Engineer: The surface in question lies in the first half of the target's chain: helices and a connecting loop that mix basic, acidic and nonpolar residues. The target is a coiled-coil protein from Entamoeba histolytica, and the binder is an antibody Fv. Everything here, structures and outcomes alike, is computed; none of it has been measured at the bench.
Target sequence: MVGLSKADVRRTFKTYAMGKNVITVDDAYEMFRDMDDGFKKTIDEFKVDFEQFDENKDEVLDVEEVWKLYKHYYPDEEY
Starting VH and VL: VH: QVQLQESGAEVMKPGASVKISCKATGYTYTFLGAEWMKQRPGGGLEYIGEINEKKGSSYYNEKFKGKATFTADTSSNTAYMQLSSLTSEDSAVYYCARENIQVDYWGQGTTLTVSS VL: DIELTQSPATLSVTPGDSVSLSCRASQSVEDDLHWYQQKSHEPPRLLIKYENERESGIPSRFSGSGSGTDFTLSINSVETEDFGMYFCGQLYDYLTTFGGGTKLEIK

Backbone model:
């Protein structure tokens, strides 16, 4: 599968955010696992990465932060 | 090839309830959600809400809270919408749409006629 | 709620004409604005996603443009199969909304 565009990631984010503008770490973990069958991070490893993109430290990410996290994991995929 | 099949047209009396189904076939990975829309004759589309089938959680447009209820059966890849306390205002075509990461799919529509 | 206002309500044209359909959002939806075609007795079909990306199989005579609140669907040299309803929809907000539609009809 070719890497996801920003638009594809935004649409997937909406599905997991369920009408909210932010996503929790647990829902984001499920999102990344669903986008990539080969996603190998444990929840604890994912939490560390998630927290690096949580700019205001409120334990959620908005869609722009999720996009940055996506690019962190898949930096050589097409944008 | 992915296809969304909705249940057949319904003619109902006021006060009744109806349950519309939306079954996905032909896909090779899990759909992430099912969305529901209403379209009255001559009209635009209204978003009713969505269910995340894997988590079983739902979001409802406030206009439809108490009217619509979403459920899903993940083992059969089928989403359901129940409409309760039907009135003539509920007469419309109802569409399901289901997403995967890269493609939107729409069902064929279910026509509901509520006649007194 | 983010309101989408489409104009005109009806466009009457001859095949071969070029047309533009307008969609205006009540607040910025960034690029999360999509265009759908609906022919009689059919479900909507996605034409343009994310303001300007043509869906697979959509002819190049369809194009999208715009910015955060003002969006345009252009059809260059309308063909007979293009007549029908056109809707814009935004998925930016958690409450998805659609425009009222523009009917493209033969003159």
């Amino acid at each position: 599968m070719v890497g996801l565009s920003k638009a594809d990631v935004r649409r997937t984010f909406k599905t997991y955010a369920m009408g909210k503008n932010v996503i929790t770490v647990d829902d984001a973990y499920e999102m990344f696992r669903d986008m990539d069958d080969g996603f190998k991070k444990t929840i604890d490893e994912f939490k560390v990465d998630f927290e690096q993109f949580d700019e205001n430290k409120d334990e959620v990410l908005d869609v722009e932060e999720v996009w940055k996290l996506y690019k962190h994991y898949y930096p050589d995929e097409e944008y | 090839q992915v296809q969304l099949q909705e249940s057949g047209a319904e003619v109902m009396k006021p006060g009744a309830s109806v349950k519309i189904s939306c079954k996905a076939t032909g896909y090779t990975y899990t759909f992430l959600g099912a969305e529901w829309m209403k379209q009255r004759p001559g009209g635009g589309l209204e978003y009713i809400g969505e269910i995340n089938e894997k988590k079983g959680s739902s979001y409802y447009n406030e206009k439809f809270k108490g009217k619509a209820t979403f459920t899903a059966d993940t083992s059969s890849n089928t989403a359901y919408m129940q409409l309760s306390s039907l009135t003539s205002e509920d007469s419309a075509v109802y569409y399901c749409a289901r997403e995967n990461i890269q493609v939107d799919y729409w069902g064929q529509g279910t026509t509901l006629t509520v006649s007194s | 709620d983010i309101e989408l206002t489409q104009s005109p309500a009806t466009l009457s044209v001859t095949p071969g004409d070029s047309v533009s359909l307008s969609c205006r959002a009540s607040q910025s939806v960034e690029d999360d604005l999509h265009w759908y075609q609906q022919k009689s007795h059919e479900p909507p079909r996605l034409l343009i996603k994310y303001e300007n990306e043509r869906e697979s199989g959509i002819p190049s005579r369809f194009s999208g443009s715009g910015s955060g609140t003002d969006f345009t669907l252009s059809i260059n040299s309308v063909e007979t199969e293009d007549f029908g309803m056109y809707f814009c929809g935004q998925l930016y907000d958690y409450l998805t909304t659609f425009g009222g539609g523009t009917k493209l009809e033969i003159k």
Residues are numbered sequentially along each chain. What does the starting design hold on to?

Analyst: In the model, the target's R10 and R11 face acids. VL E30 and D31 pair with R10, while VH E99 and D104 pair with R11. VH K54 and K55 reverse the pattern, reaching the target's acidic D34 and D27. Between these charges sit nonpolar contacts: VH L32 on T15 and Y16, VH Y59 on M18 and G19, VH I101 on L4 and M35, and VL Y50 on A7. This design is the first parent.

Engineer: The first candidate carries two mutations, VH T30K in CDR-H1 and VH D104Q in CDR-H3. How does it fare?

Analyst: It is predicted to be beneficial, and it becomes the parent. T30 has no steady target contact; K30 forms a salt bridge with D37, packs on D34 and hydrogen-bonds to the backbone of R33 and D34. At 104, the salt bridge with R11 is gone and Q104 only grazes that residue. VH N52 also gains packing on T15, and VH K55 gains packing on D27 and a hydrogen bond to the backbone of Y16. A positive side chain plausibly suits this acidic edge, but the two mutations are not separated. Both K30 and Q104 carry forward.

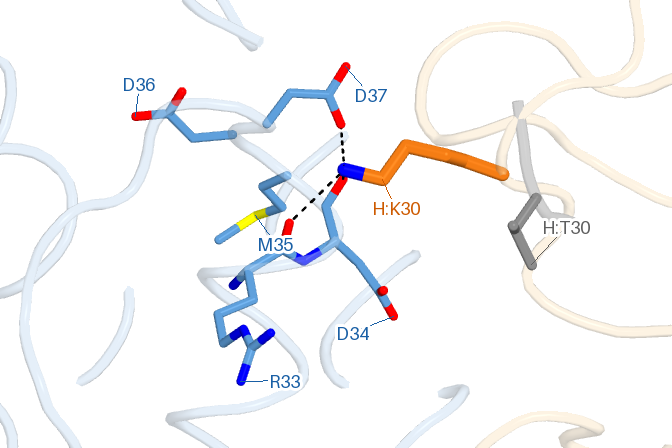
Close-up of VH T30K, with the old side chain in gray, the new one in orange and the target's R33, D34, M35, D36 and D37 in blue. Dashes in these pictures mark polar contacts in a single prediction; only those that persist from model to model count as bonds in the text.

Engineer: Next is VH Y59F in CDR-H2, which removes only a hydroxyl. Does the ring need it?

Analyst: Apparently not: the mutation is predicted to be neutral, and the parent stays. Y59 packs on the target's M18 and G19, and F59 does the same. The likely reading is that the aromatic ring does the work here, with the hydroxyl adding little.

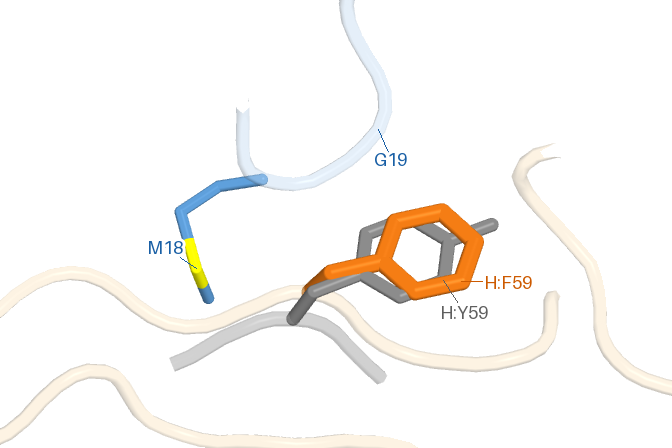
Close-up of VH Y59F beside the target's M18 and G19.

Engineer: VH Y29N in CDR-H1 swaps a large aromatic for a small polar side chain. What happens?

Analyst: The candidate ranks level with the parent, which is kept. Y29 makes only a marginal contact with the target's D37, and N29 makes no steady one. Neighboring VH K30 loses its packing on D34, with no visible cost in the ranking. Position 29 probably sits too far out on the rim for its side chain to matter much.

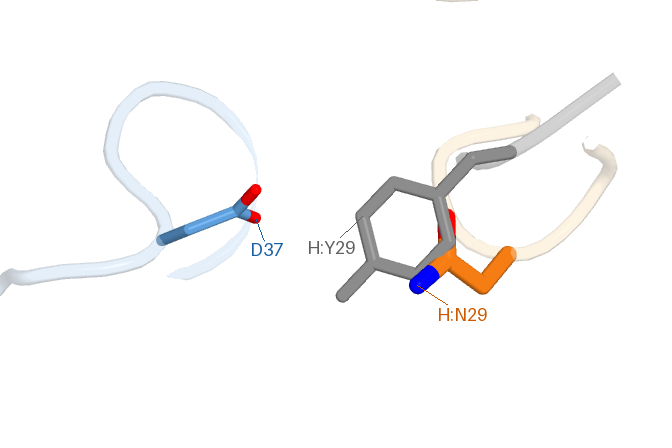
Close-up of VH Y29N near the target's D37.

Engineer: On the light chain, VL Y94D in CDR-L3 trades an aromatic ring for a short acid. Better or worse?

Analyst: It ranks worse, so Y94 stays in the parent. D94 still packs on the target's G19, as Y94 does, so the local contact alone does not explain the result. Other losses fall on the heavy chain: N52 gives up its packing and hydrogen bond at T15, and K54 its packing on D34. One plausible factor is that aspartate offers far less nonpolar surface than tyrosine.

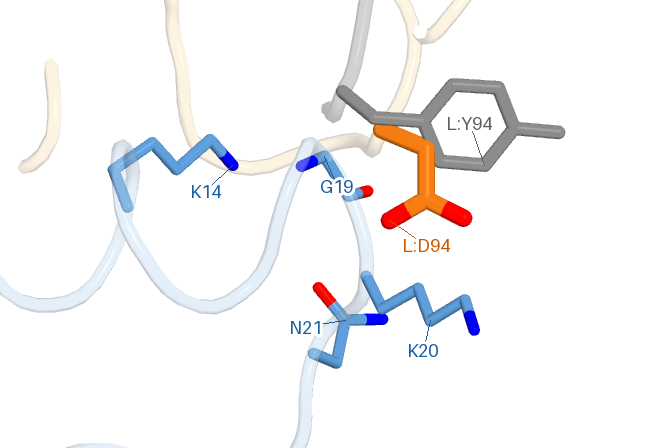
Close-up of VL Y94D with the target's K14, G19, K20 and N21.

Engineer: This candidate pairs VH L32E in CDR-H1 with VH Y59F in CDR-H2. Does the combination hold up?

Analyst: It underperforms the parent in silico and is dropped. L32 packs on the target's T12, T15 and D34, whereas E32 has no steady contact. F59 now barely meets M18 and loses G19. VH N52 and K54 also lose packing, on T15 and D34, while VH F31 gains some on Y16. Since Y59F alone is neutral against this same parent, L32E is the likelier cause: it puts a negative charge where a nonpolar side chain sat, close to acidic D34.

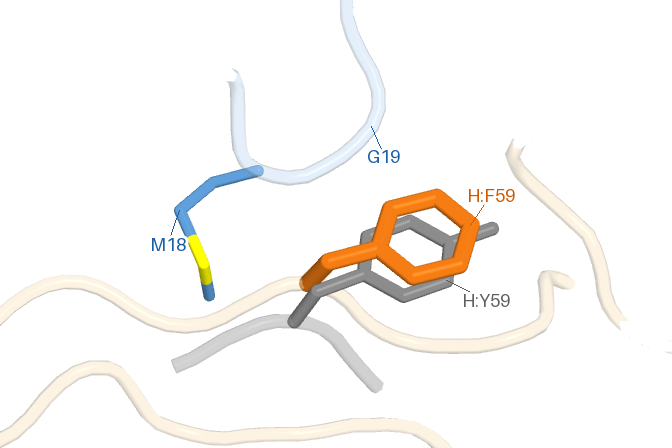
Close-up of VH Y59F, from the candidate that also carries L32E, beside the target's M18 and G19.

Engineer: VH Q102T in CDR-H3 shortens a polar side chain. Is the length needed?

Analyst: The prediction is neutral, and Q102 remains. It packs on the target's L4 and D8, which T102 hardly reaches. Meanwhile VL Y94 gains packing on K14 and A17, though VL E30 drifts close to the target's E64, a like charge. The new tyrosine packing may offset what the shorter side chain gives up.

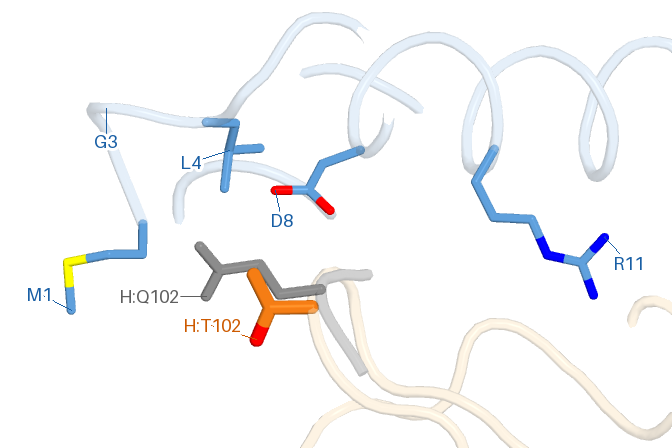
Close-up of VH Q102T with the target's M1, G3, L4, D8 and R11.

Engineer: Two CDR-H2 mutations come together here, VH N52H and VH S57D. What do they do?

Analyst: Together they are predicted to stabilize the complex, and the candidate becomes the parent. N52 packs on the target's T15 and M18 and hydrogen-bonds to the backbone of T15; H52 gives up that bond and packs on T15 and Y16 instead. At 57, serine and aspartate alike scarcely touch M18. VH I101 gains packing on T12, but K30 loses its D37 salt bridge and its D34 packing, and K54 also loses packing on D34. Histidine's ring may suit the aromatic Y16, though no candidate tests either mutation alone. H52 and D57 join K30 and Q104.

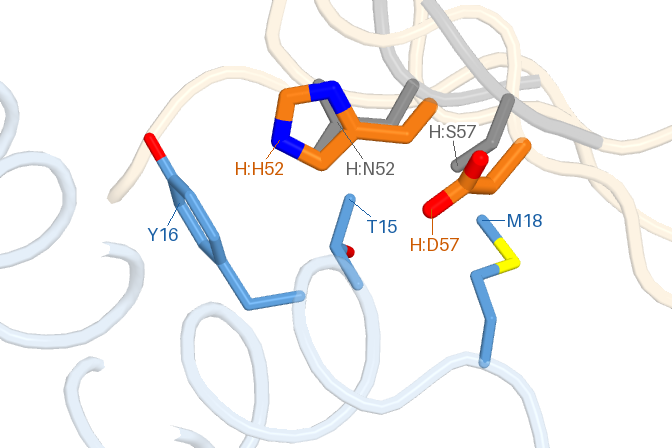
Close-up of VH N52H and S57D with the target's T15, Y16 and M18.

Engineer: Now VH E50Y in CDR-H2 with VH V103D in CDR-H3. One adds a ring, the other a charge. Where does that land?

Analyst: The pair is predicted to be deleterious, and the parent is unchanged. E50 hydrogen-bonds to the target's T15 and packs on M18; Y50 packs on both but loses the hydrogen bond. D103, like V103, only brushes R11. There are even gains, with H52 packing on M18 and K55 hydrogen-bonding to the backbone of Y16, so the contacts do not fully account for the drop. Losing the acid at 50 is a possible cause, but the pair leaves that unsettled.

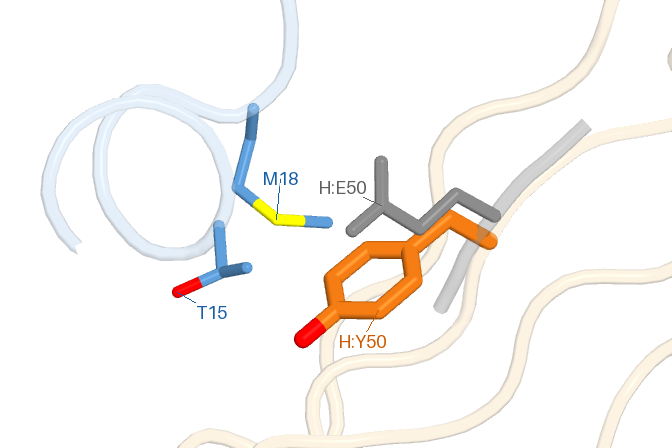
Close-up of VH E50Y with the target's T15 and M18.

Engineer: Back on the light chain, VL D31N in CDR-L1 comes with VL K49L in the framework. Each removes a charge. Does the interface notice?

Analyst: Barely: the candidate is predicted to be neutral, and the parent stands. D31's salt bridge with the target's R10 becomes a hydrogen bond from N31. K49 gives up a salt bridge with D8, and L49 packs on A7. Elsewhere, R11 gains a salt bridge from VL E55 and backbone hydrogen bonds from VH I101 and Q102, while I101 loses its packing on T12. The new contacts plausibly balance the lost charge pairs.

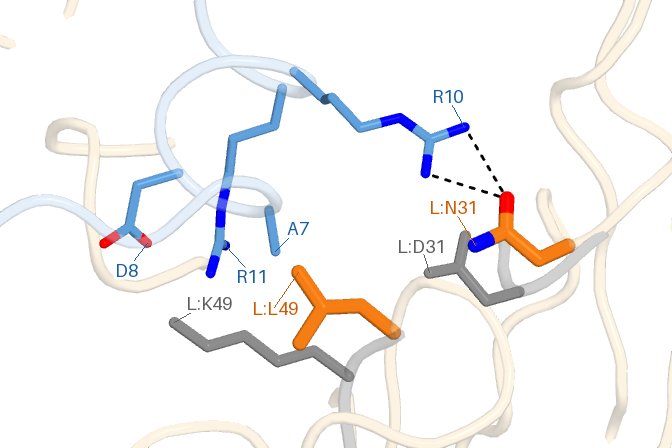
Close-up of VL D31N and K49L with the target's A7, D8, R10 and R11.

Engineer: VH L32S in CDR-H1 and VH E50Q in CDR-H2 are both modest in size. Are they tolerated?

Analyst: Not as a pair: the candidate ranks worse and is set aside. L32 packs on the target's D34, while S32 makes only a faint contact with T15. E50 loses its hydrogen bond to T15 when it becomes Q50, keeping the packing on M18. New salt bridges, K30 to D37 and VL E30 to R10, do not rescue the ranking. Serine's small polar side chain probably fills the leucine site poorly, but the share owed to each mutation is unknown.

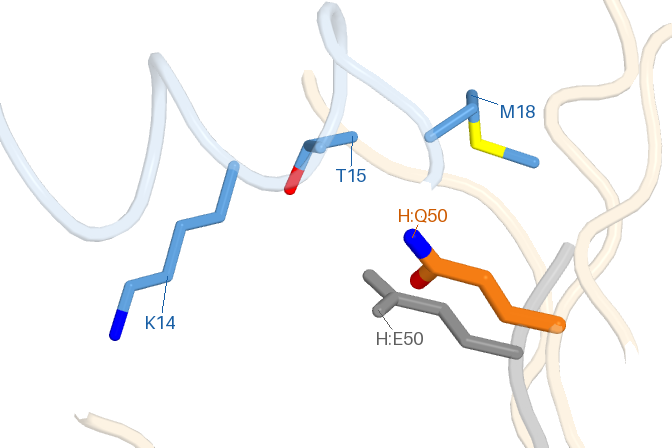
Close-up of VH E50Q with the target's K14, T15 and M18.

Engineer: VH G33S in CDR-H1 adds just a small hydroxyl-bearing side chain. Can that matter?

Analyst: It can: the mutation outperforms the parent in silico and takes its place. Its own contacts are slight, since G33 grazes the target's T15 and S33 grazes T15 and R11. The larger changes are around it. VH E35 and E50 both gain salt bridges with R11, and VL L91 packs on R11. More acid near a basic residue is a sensible source of the gain, though the contacts do not show how the serine brings it about. S33 is carried forward.

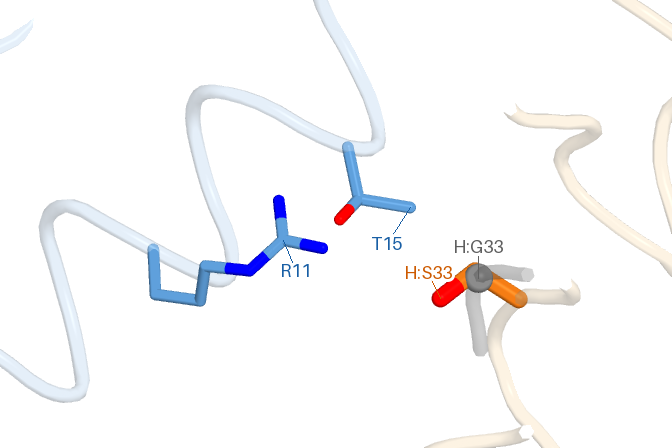
Close-up of VH G33S with the target's R11 and T15.

Engineer: Two CDR-H3 mutations follow, VH E99T and VH Q102I, replacing an acid and an amide. What is the verdict?

Analyst: The candidate is predicted to destabilize the complex relative to the parent, which is retained. E99 forms a salt bridge with the target's R11 that T99 cannot make, and VH E50 loses its own bridge to R11 as well. Q102 packs on L4 and D8 and hydrogen-bonds to D8; I102 packs on M1 and L4 instead. Leaving R11 with fewer acidic partners is a likely cost, but the loss cannot be assigned to one mutation.

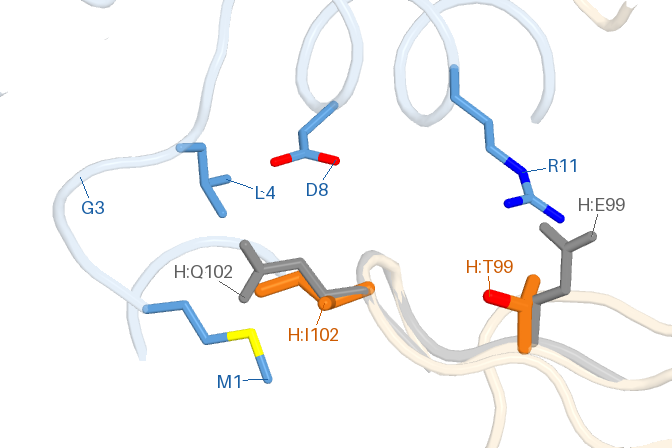
Close-up of VH E99T and Q102I with the target's M1, G3, L4, D8 and R11.

Engineer: VH L32N, in CDR-H1, stands alone this time. Does an uncharged polar side chain work there?

Analyst: No, it ranks worse, and L32 stays. The leucine packs on the target's T15 and Y16, while N32 has no steady contact. VH E50 also loses its hydrogen bond to T15, and I101 its packing on D34. Gains by VH K55 at Y16, VL Y50 at D8 and VL Y92 at R10 do not make up for it. With no second mutation to share the blame, this points to a need for nonpolar surface at 32.

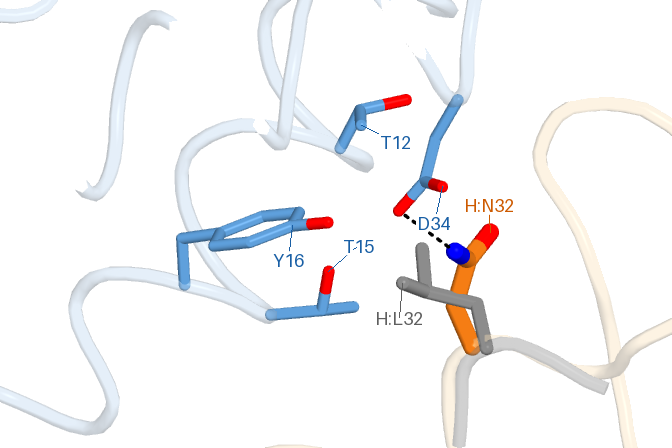
Close-up of VH L32N with the target's T12, T15, Y16 and D34.

Engineer: VH E99T returns, now with VH I101V, also in CDR-H3. Does the different partner change the picture?

Analyst: The pair is predicted to be deleterious, so the parent holds. V101 keeps I101's packing on the target's L4, D34 and M35. T99 again loses the salt bridge with R11, and so does VH E50. VH L32 shifts too, trading its packing on T15 and Y16 for D34. Because valine preserves the contacts at 101, the missing acid at 99 is the likelier problem, though it is never tested alone.

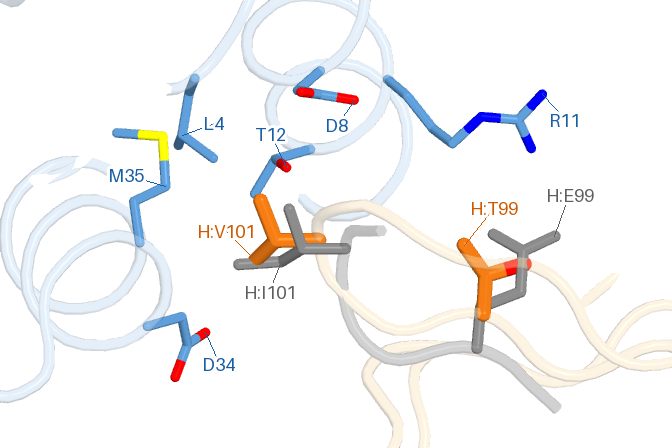
Close-up of VH E99T and I101V with the target's L4, D8, R11, T12, D34 and M35.

Engineer: VL D31E in CDR-L1 keeps the charge and lengthens the side chain. Any effect?

Analyst: None to speak of; the prediction is neutral and D31 remains. D31 forms a salt bridge with the target's R10, whereas E31 packs on A7 instead. In the parent, VL E30 and D32 also pair with R10, which may be why one lost partner is tolerated.

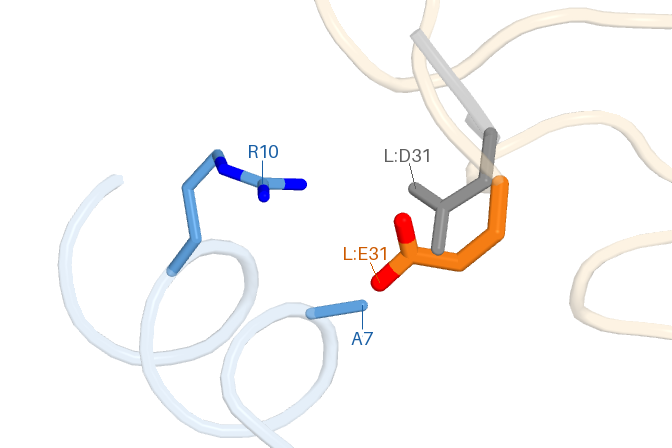
Close-up of VL D31E with the target's A7 and R10.

Engineer: Which design stands at the end, and how far is it from the start?

Analyst: The best is the parent carrying VH T30K, G33S, N52H, S57D and D104Q, with VL unchanged. It is predicted to rank far better than the start, with moderate confidence in its modelled interface.
Final VH and VL: VH: QVQLQESGAEVMKPGASVKISCKATGYTYKFLSAEWMKQRPGGGLEYIGEIHEKKGDSYYNEKFKGKATFTADTSSNTAYMQLSSLTSEDSAVYYCARENIQVQYWGQGTTLTVSS VL: DIELTQSPATLSVTPGDSVSLSCRASQSVEDDLHWYQQKSHEPPRLLIKYENERESGIPSRFSGSGSGTDFTLSINSVETEDFGMYFCGQLYDYLTTFGGGTKLEIK

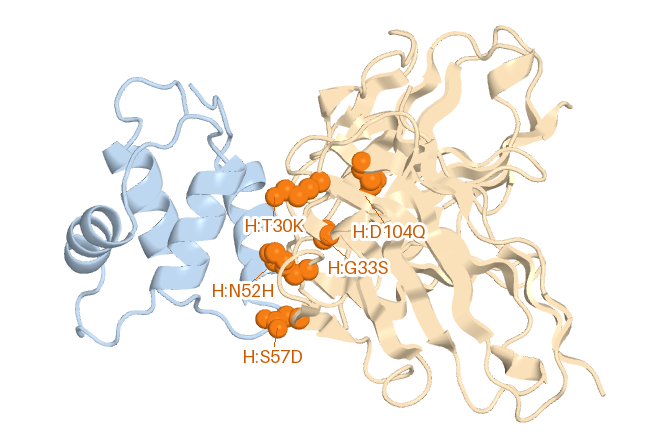
The whole final complex, with the target in pale blue, the binder in pale orange and the side chains that differ from the start as orange spheres.

Engineer: So what does this target want from a binder?

Analyst: The predictions favor a nonpolar side chain at VH 32, set against T15 and Y16. Asparagine alone ranks worse there, and glutamate and serine do so in pairs. They also favor acids facing R11. Glutamate at VH 99 and 50 is the safer choice, since every candidate replacing either ranks worse, though always alongside another mutation. Not every acid near R11 is essential, because D104Q belongs to a favorable pair.

At VL 94, tyrosine is favored over aspartate. VH 59 needs an aromatic ring, and phenylalanine serves as well as tyrosine. Serine beats glycine at VH 33. Lysine at VH 30 and histidine at VH 52 look promising beside the acidic edge and Y16, but each arrives with a partner. VH K54 and K55 match the acids D34 and D27, although no candidate tests them.

Some positions are forgiving: VH 29 accepts asparagine, VH 102 accepts threonine, and VL 31 accepts glutamate, or asparagine when paired with K49L. The main things to avoid are polar or charged replacements at VH 32 and stripping the acids that face R11.